# Learning from a minibinder against phage tail completion protein gp17

The target is the tail completion protein gp17 from Pseudomonadota, possibly a single domain of it. Proteins of this family help finish the tail of a bacteriophage. The binder is an 87-residue helical minibinder, altered one step at a time, always from the best design so far (the working design). All structures here are predicted, and the binding calls rest on how good the interfaces look in those predictions; nothing was measured.

Target sequence: MEEDLRALLIADAGVAAAVAARVSWGGRPQGSDLPAILLHLVARPGAHLLDGPSGLVESRVQVDCWGRTYAGAKLAARAAERALDGFGRVGSGVIGGTRFQGIFRIVSRDMSEARIVDGGDVVEQLFATSMDFSIRHQEEP

Starting binder sequence: NKKEKEEQLLKYFENNPDFFEELAEEFLKEVARQLKESGGGEPLEAILEKVSKSWKKSFKEVFKDYSDDVYEKMEEFMKKAVEKRLQ

Structure prediction before any mutation:
């Protein structure tokens, strides 16, 4: 699922315009340019997850869209949301080895981070829009 | 090759006009936040100009690898979306 979710985002024209291929799982790569999208699996798929007749799984993914400006973060977030929200509801929903049955944004929130040097001065301020998505999916045979 | 990518991008945004409509909402939320933060000490026009400058700078940075024509089109789409939402 994770590799195919990243591939979905990178293939989207709006996401490519906002962040190029700067979509990664886990933490922010050191020295990477902005805007960028960071993906985090919030809930592990497990044996107790939704398991319908087709082996349906529900995963929770946090999508953090970072920018050097408020607007840059919002551009990346808008592009990510359009690529993800509602995906798999119509059509095949298949990307690689994953069949997406529906992706929904649960919540969106603004964040910021300041880098402070000795003496308390702010050197850099970064902005993020953080979104949580519910992702319903199954593995292709 | 670059021209094809830019034409494809412009077609994407022309076929997805609500992309900028929701960005205009975010622009106006930023304006409203700064109005609240100022406590009425800064006039609306000054805040609009400041936020507009910030968004223009951000568009230039995000689209830095594209031609000026692409940047100008993106800025035009954003301006129209903001004006529409203000009416």
């Amino acid at each position: 699922m994770e590799e195919d979710l990243r591939a979905l985002l990178i293939a989207d024209a709006g996401v490519a315009a906002a962040v190029a291929a700067r979509v990664s799982w886990g933490g922010r790569p050191q020295g990477s340019d902005l805007p960028a999208i960071l993906l985090h699996l919030v809930a592990r798929p497990g044996a107790h997850l939704l398991d319908g007749p087709s082996g349906l799984v529900e995963s929770r993914v946090q999508v953090d869209c970072w920018g050097r400006t408020y607007a840059g973060a919002k551009l990346a977030a808008r592009a990510a949301e359009r690529a993800l929200d509602g995906f798999g509801r119509v059509g095949s929903g298949v990307i690689g080895g994953t069949r997406f049955q529906g992706i929904f944004r649960i919540v969106s929130r603004d964040m910021s981070e300041a880098r402070i040097v000795d003496g308390g001065d702010v050197v850099e301020q970064l902005f993020a829009t953080s979104m949580d998505f519910s992702i319903r999916h199954q593995e292709e045979p | 090759n670059k021209k094809e990518k830019e034409e494809q991008l412009l077609k994407y945004f022309e076929n997805n006009p609500d992309f900028f409509e929701e960005l205009a909402e975010e622009f106006l939320k930023e304006v409203a936040r700064q109005l609240k933060e100022s406590g009425g000490g800064e006039p609306l026009e000054a805040i609009l100009e400041k936020v507009s400058k910030s968004w223009k700078k951000s568009f230039k940075e995000v689209f830095k690898d594209y031609s000026d024509d692409v940047y100008e089109k993106m800025e035009e789409f954003m301006k129209k979306a903001v004006e529409k939402r203000l009416q």

The site is made mostly of two helical stretches of the target. One offers small residues, Ala13, Gly14, Ala17 and Ala18. The other runs from Tyr70 to Arg82 and mixes the greasy Ala71, Leu75 and Ala79 with the positively charged Lys74, Arg78 and Arg82. Pro35 and Thr69 add loop contacts. The starting binder met this surface with three helices: Leu9 and Tyr12 on the first, Phe19, Glu22, Leu23, Glu26 and Glu30 on the second, and Trp55, Ser58, Phe59, Val62 and Phe63 on the third.

## 1. Phenylalanine 19 to leucine

Grafting phenylalanine 19 to leucine onto the working design was predicted to loosen its grip on the target, by a clear margin. Phe19, on the binder's second helix, had lain against the target's Arg78, Ala79 and Arg82, with a backbone hydrogen bond to Arg78. Leu19 kept the two arginines but lost Ala79 and that hydrogen bond. Leucine's smaller, non-aromatic side chain probably covered less of this surface. The starting design stayed in place.

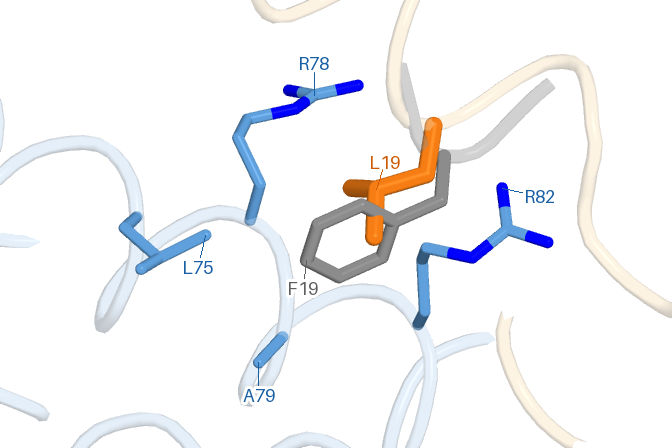
Phenylalanine 19 to leucine, with the old side chain gray, the new one orange and the target's Leu75, Arg78, Ala79 and Arg82 blue. These views use one predicted model apiece and draw its polar contacts as dashes; the discussion ignores those that don't recur across predictions.

## 2. Glutamate 26 to alanine, with valine 62 to leucine

After glutamate 26 to alanine and valine 62 to leucine, the binder was predicted to bind far more loosely. Glu26 had formed a salt bridge with the target's Lys74 and a hydrogen bond to Tyr70, while Val62 on the third helix touched Ala18, Pro35 and Leu75. The new complex was not predicted confidently enough to read its contacts. Losing the charge at 26 may have hurt, but the pair can't be separated here. Neither substitution was kept.

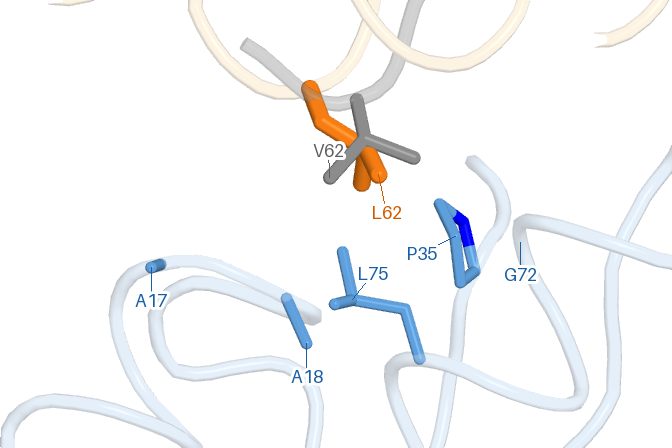
Valine 62 to leucine, near the target's Ala17, Ala18, Pro35, Gly72 and Leu75.

## 3. Phenylalanine 63 to isoleucine

Looked at phenylalanine 63 to isoleucine next. Predicted call: it strongly reduced binding. Phe63, near the end of the third helix, had rested on the target's Ala17. With isoleucine the model no longer settled on a trustworthy arrangement. The likely reason is the loss of a broad aromatic ring beside a very small alanine. The working design was unchanged.

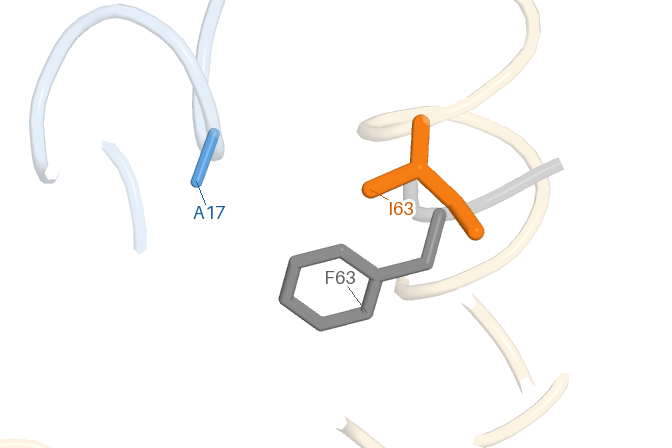
Phenylalanine 63 to isoleucine, beside the target's Ala17.

## 4. Lysine 64 to tryptophan

Grafting lysine 64 to tryptophan onto the working design was predicted to loosen its grip, clearly though not drastically. Lys64, in a loop, had paired its positive charge with the target's Asp33. Trp64 could not replace that salt bridge and found no lasting contact of its own. Val62 and Phe63 picked up touches on Gly72 and Ala18, but Glu26 now sat near the like-charged Asp110. The lysine stayed.

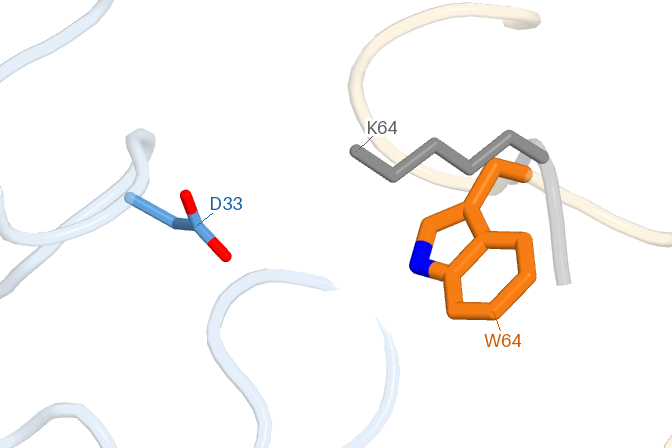
Lysine 64 to tryptophan, near the target's Asp33.

## 5. Leucine 23 to glutamine

After leucine 23 to glutamine, the binder was predicted to bind far more loosely. Leu23, in the middle of the second helix, had nestled against the target's Lys74, Leu75 and Arg78. The glutamine version gave no dependable complex, so its contacts can't be compared. A polar amide was probably a poor replacement for a greasy side chain next to Leu75. Leucine 23 was retained.

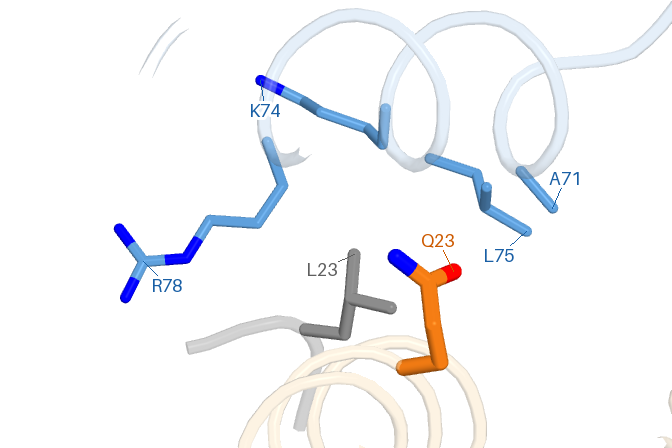
Leucine 23 to glutamine, near the target's Ala71, Lys74, Leu75 and Arg78.

## 6. Leucine 9 to valine, with valine 62 to isoleucine

Looked at leucine 9 to valine together with valine 62 to isoleucine. Predicted call: the pair enhanced binding, by a clear margin. Val9 still touched the target's Ala17, as Leu9 had. Ile62 kept Pro35 and Leu75 but let go of Ala18, and the binder's Phe59 lost Leu75. The contact changes don't explain the gain, nor do they show which substitution mattered. Both were carried forward.

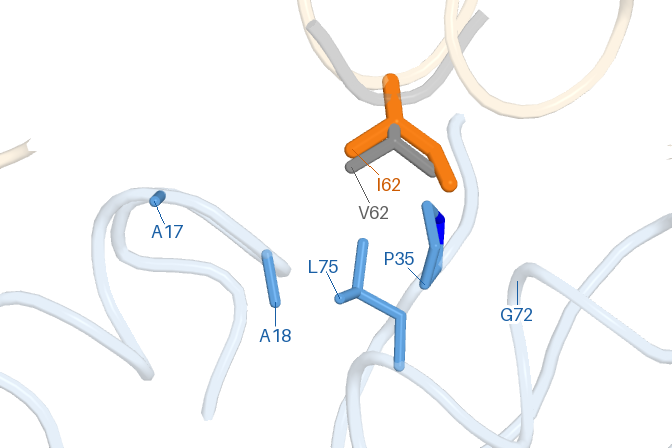
Valine 62 to isoleucine, near the target's Ala17, Ala18, Pro35, Gly72 and Leu75.

## 7. Tryptophan 55 to tyrosine

Grafting tryptophan 55 to tyrosine onto the working design was predicted to loosen its grip on the target severely. Trp55, on the third helix, had covered the target's Tyr70 and Ala71. The tyrosine version lost a reliable predicted pose. Tyrosine is aromatic too, but its ring is smaller and carries a polar hydroxyl, so it probably filled this spot less well. Tryptophan 55 stayed.

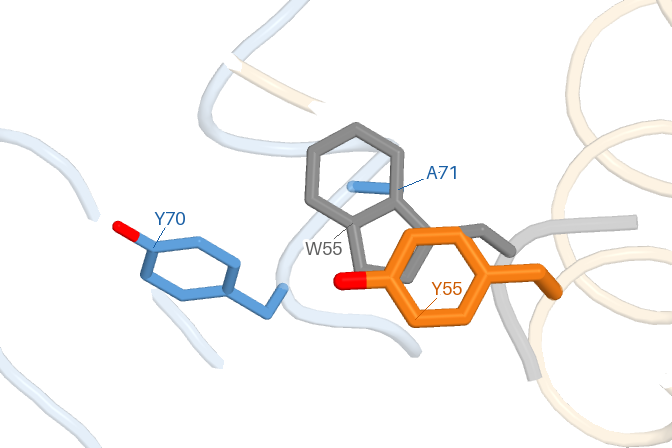
Tryptophan 55 to tyrosine, near the target's Tyr70 and Ala71.

## 8. Glutamate 22 to alanine

After glutamate 22 to alanine, the binder was predicted to bind more tightly, by a clear margin. Glu22 had made a salt bridge with the target's Arg78, but it also sat close to the negatively charged Glu81. Ala22 still touched Arg78, without the salt bridge. Phe19 lost its contact with Arg82. Relief from the repulsion near Glu81 may have outweighed the lost attraction. Alanine 22 joined the working design.

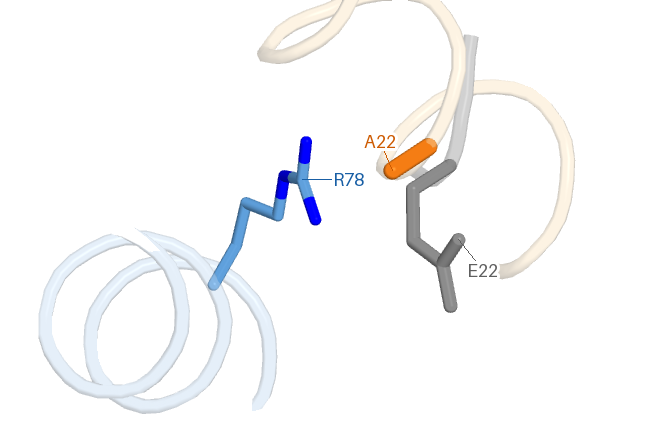
Glutamate 22 to alanine, beside the target's Arg78.

## 9. Phenylalanine 19 to leucine, in the new background

Looked at phenylalanine 19 to leucine again, now on the updated design. Predicted call: it strongly reduced binding. Phe19 had been touching the target's Leu75, Arg78 and Ala79, and Leu19 lost Leu75. Nearby, Asp18 gave up its salt bridge and backbone hydrogen bond with Arg78, and Glu30 left Tyr70. Glu26 gained a salt bridge with Arg78, which evidently did not compensate. As before, the smaller side chain probably covered too little. Phenylalanine remained.

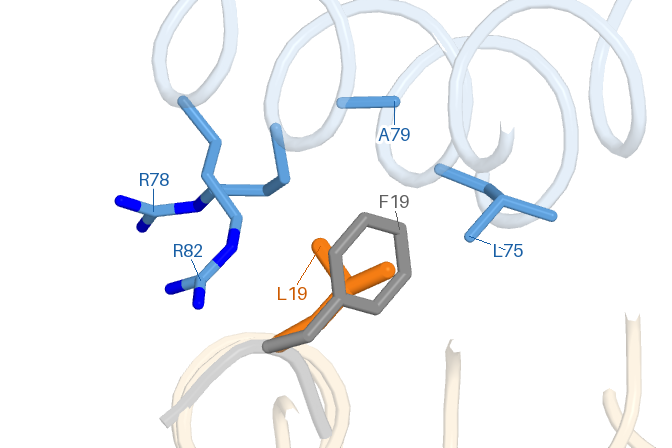
Phenylalanine 19 to leucine in the updated design, near the target's Leu75, Arg78, Ala79 and Arg82.

## 10. Glutamate 30 to serine, with isoleucine 62 to phenylalanine

Grafting glutamate 30 to serine and isoleucine 62 to phenylalanine onto the working design was predicted to loosen its grip by a wide margin. Glu30 had leaned on the target's Tyr70, and Ile62 on Pro35 and Leu75. The model offered no reliable pose for the double change. Phenylalanine's bulk may have been too much at 62, but the loss of Glu30 could equally be to blame. Both were dropped.

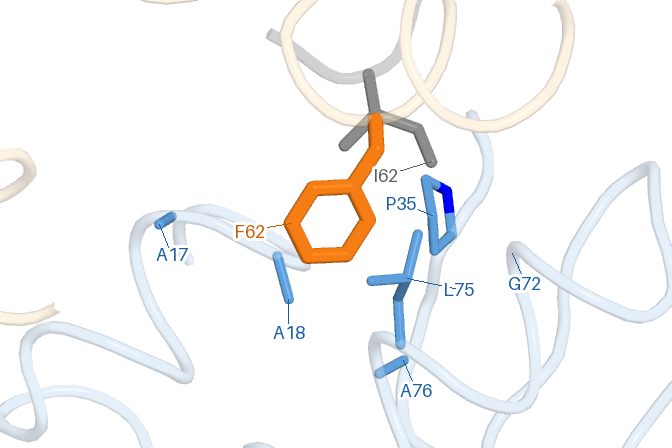
Isoleucine 62 to phenylalanine, near the target's Ala17, Ala18, Pro35, Gly72, Leu75 and Ala76.

## 11. Phenylalanine 19 to aspartate, with lysine 29 to phenylalanine

After phenylalanine 19 to aspartate and lysine 29 to phenylalanine, the binder was predicted to bind far more loosely. Phe19 was in contact with the target's Leu75, Arg78 and Ala79, while Lys29 had no steady partner. The predicted complex became too uncertain to interpret. Aspartate could in principle attract Arg78, but it gives up the greasy ring facing Leu75 and Ala79. That is a plausible cause, not an isolated one. The working design stood.

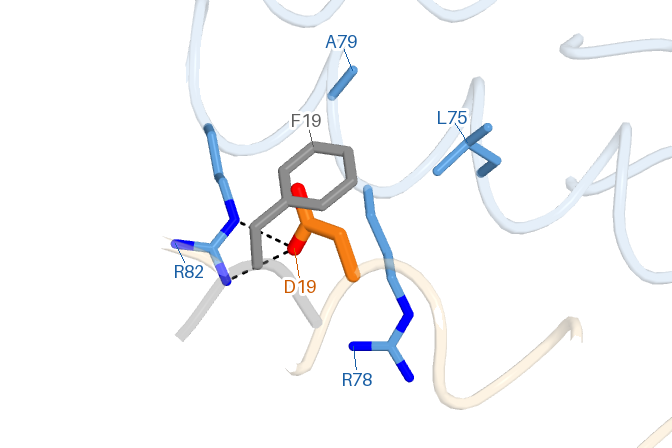
Phenylalanine 19 to aspartate, near the target's Leu75, Arg78, Ala79 and Arg82.

## 12. Tyrosine 12 to tryptophan

Looked at tyrosine 12 to tryptophan. Predicted call: it enhanced binding, by a clear margin. Tyr12, on the first helix, had touched the target's Ala13 and Gly14 and hydrogen-bonded to Arg82. Trp12 kept the two small residues but lost the hydrogen bond. Glu26 gained a salt bridge with Arg78, while Asp18 lost its own links there. Tryptophan's larger aromatic surface probably suited the small residues it touches. It was carried forward.

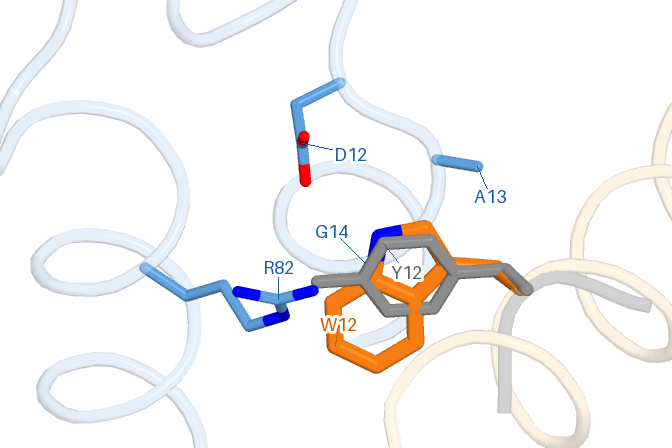
Tyrosine 12 to tryptophan, near the target's Asp12, Ala13, Gly14 and Arg82.

## 13. Tryptophan 12 to threonine, with tryptophan 55 to tyrosine

Grafting tryptophan 12 to threonine and tryptophan 55 to tyrosine onto the working design was predicted to loosen its grip drastically. Trp12 had covered the target's Ala13 and Gly14, and Trp55 had covered Tyr70 and Ala71. No credible pose remained. The tyrosine at 55 had already done serious predicted harm alone, so the threonine's share is unknown. Both tryptophans stayed.

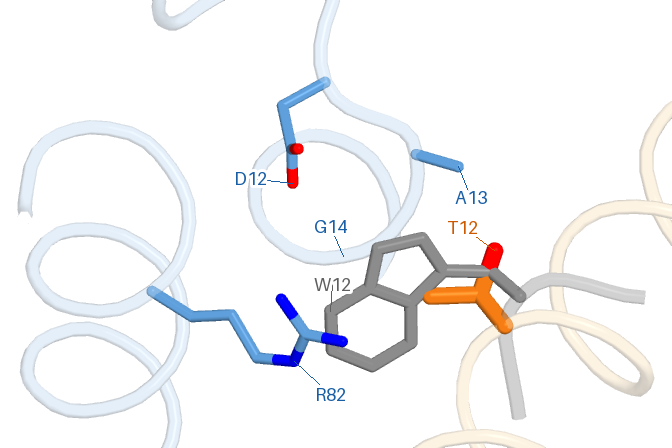
Tryptophan 12 to threonine, near the target's Asp12, Ala13, Gly14 and Arg82.

## 14. Phenylalanine 63 to asparagine

After phenylalanine 63 to asparagine, the binder was predicted to bind far more loosely. Phe63 had rested on the target's Ala17, and Asn63 held no steady contact. Trp55 also lost Tyr70, and Leu23 lost Lys74. New salt bridges from Asp18 to Arg82 and from Glu25 to Arg78 did not rescue the design. A small polar side chain probably could not stand in for the ring. Phenylalanine 63 was kept.

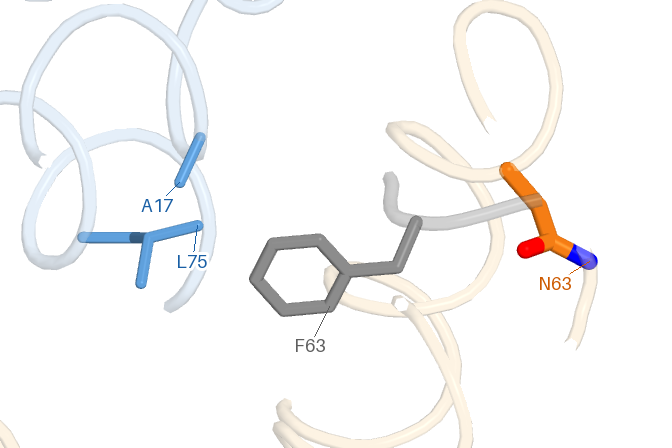
Phenylalanine 63 to asparagine, near the target's Ala17 and Leu75.

## 15. Alanine 22 to lysine

Looked at alanine 22 to lysine. Predicted call: it did next to nothing to binding. Ala22 had touched the target's Arg78. Lys22 did too, and added a salt bridge with Glu81, but Glu26 lost its packing against Arg78. The new attraction may have been offset by placing a positive charge beside Arg78. With no improvement, alanine 22 stayed in the working design.

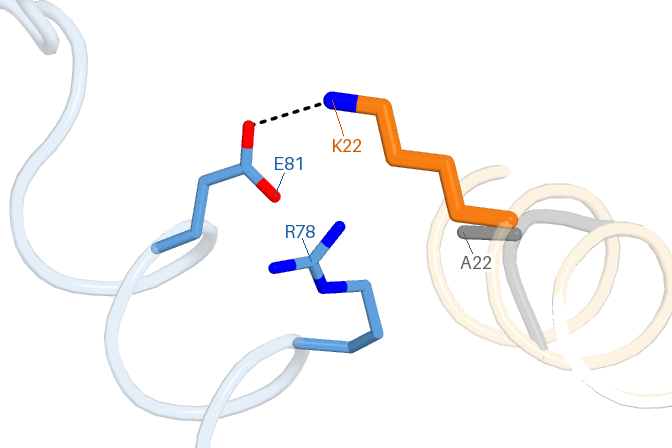
Alanine 22 to lysine, near the target's Arg78 and Glu81.

## 16. Glutamate 26 to leucine

Grafting glutamate 26 to leucine onto the working design was predicted to loosen its grip severely. Glu26 had made salt bridges with the target's Lys74 and Arg78. Leu26 still touched Lys74 and reached Tyr70, but both salt bridges were gone. Losing a negative charge that had served two positive residues is the likely cause. Glutamate 26 remained.

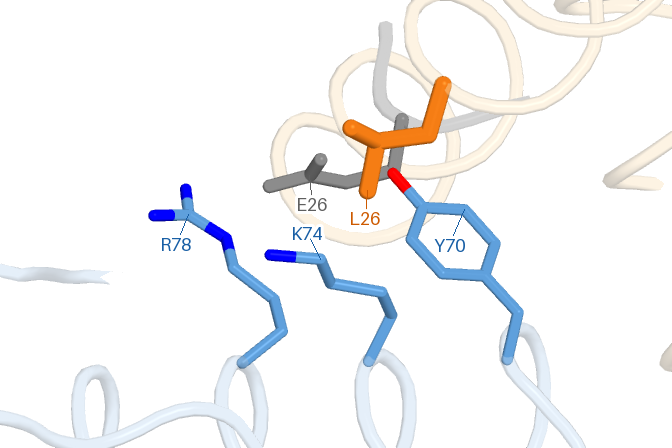
Glutamate 26 to leucine, near the target's Tyr70, Lys74 and Arg78.

## 17. Valine 9 to alanine, with glutamate 26 to histidine

After valine 9 to alanine and glutamate 26 to histidine, the binder was predicted to bind far more loosely. Ala9 made only a faint contact with the target's Ala17, where Val9 had packed properly. His26 touched Tyr70 and Lys74 but formed neither of glutamate's salt bridges. The missing negative charge probably contributed, as the leucine result suggests, though the smaller residue at 9 may have added to the loss. Neither was kept.

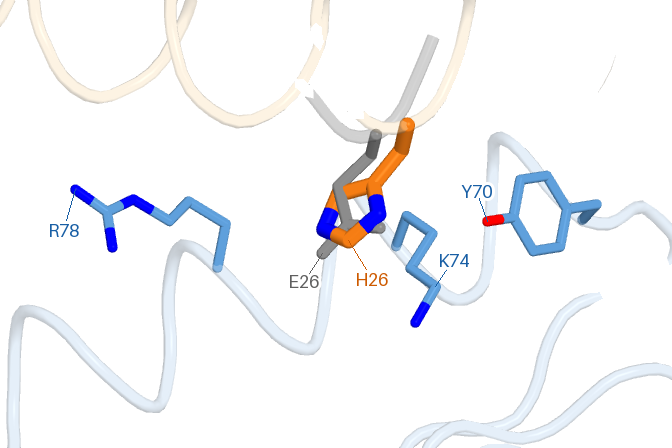
Glutamate 26 to histidine, near the target's Tyr70, Lys74 and Arg78.

## The overall best design

The best design was therefore the one reached at step 12. It carried valine 9, tryptophan 12, alanine 22 and isoleucine 62, and was predicted to bind far better than the starting binder.

Final binder sequence: NKKEKEEQVLKWFENNPDFFEALAEEFLKEVARQLKESGGGEPLEAILEKVSKSWKKSFKEIFKDYSDDVYEKMEEFMKKAVEKRLQ

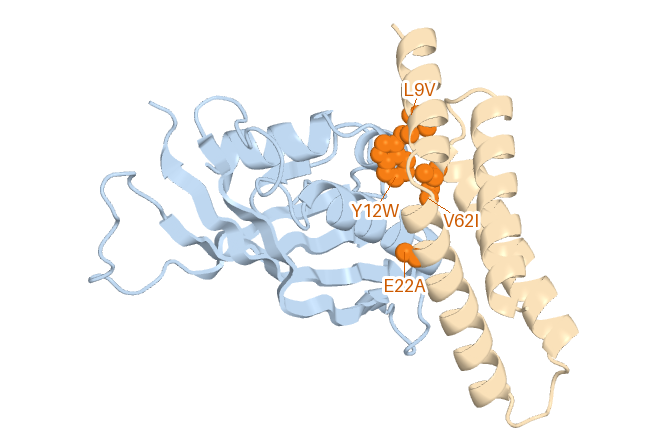
The whole final complex, with the target pale blue, the binder pale orange and the side chains that differ from the start as orange spheres.

## What this target wants from a binder

The predictions favored broad aromatic side chains at several positions: tryptophan at 12 over Ala13 and Gly14, tryptophan at 55 over Tyr70 and Ala71, and phenylalanine at 63 against Ala17. Position 19 also favored phenylalanine, since leucine lost ground in both backgrounds. Position 23 called for a greasy residue near Leu75, at least in preference to glutamine.

Charge mattered most clearly at 26, where glutamate faced Lys74 and Arg78 and uncharged leucine fared far worse. At 22, near both Arg78 and Glu81, glutamate was worse than alanine, and lysine was no better. Lysine 64, opposite Asp33, was worth keeping over tryptophan.

Some lessons stay tentative. Valine at 9 and isoleucine at 62 arrived together, so their separate value is unknown, and leucine or phenylalanine at 62 failed only alongside other substitutions. Overall, the predictions advise against shrinking the aromatics, removing the negative charge at 26, or placing one next to Glu81.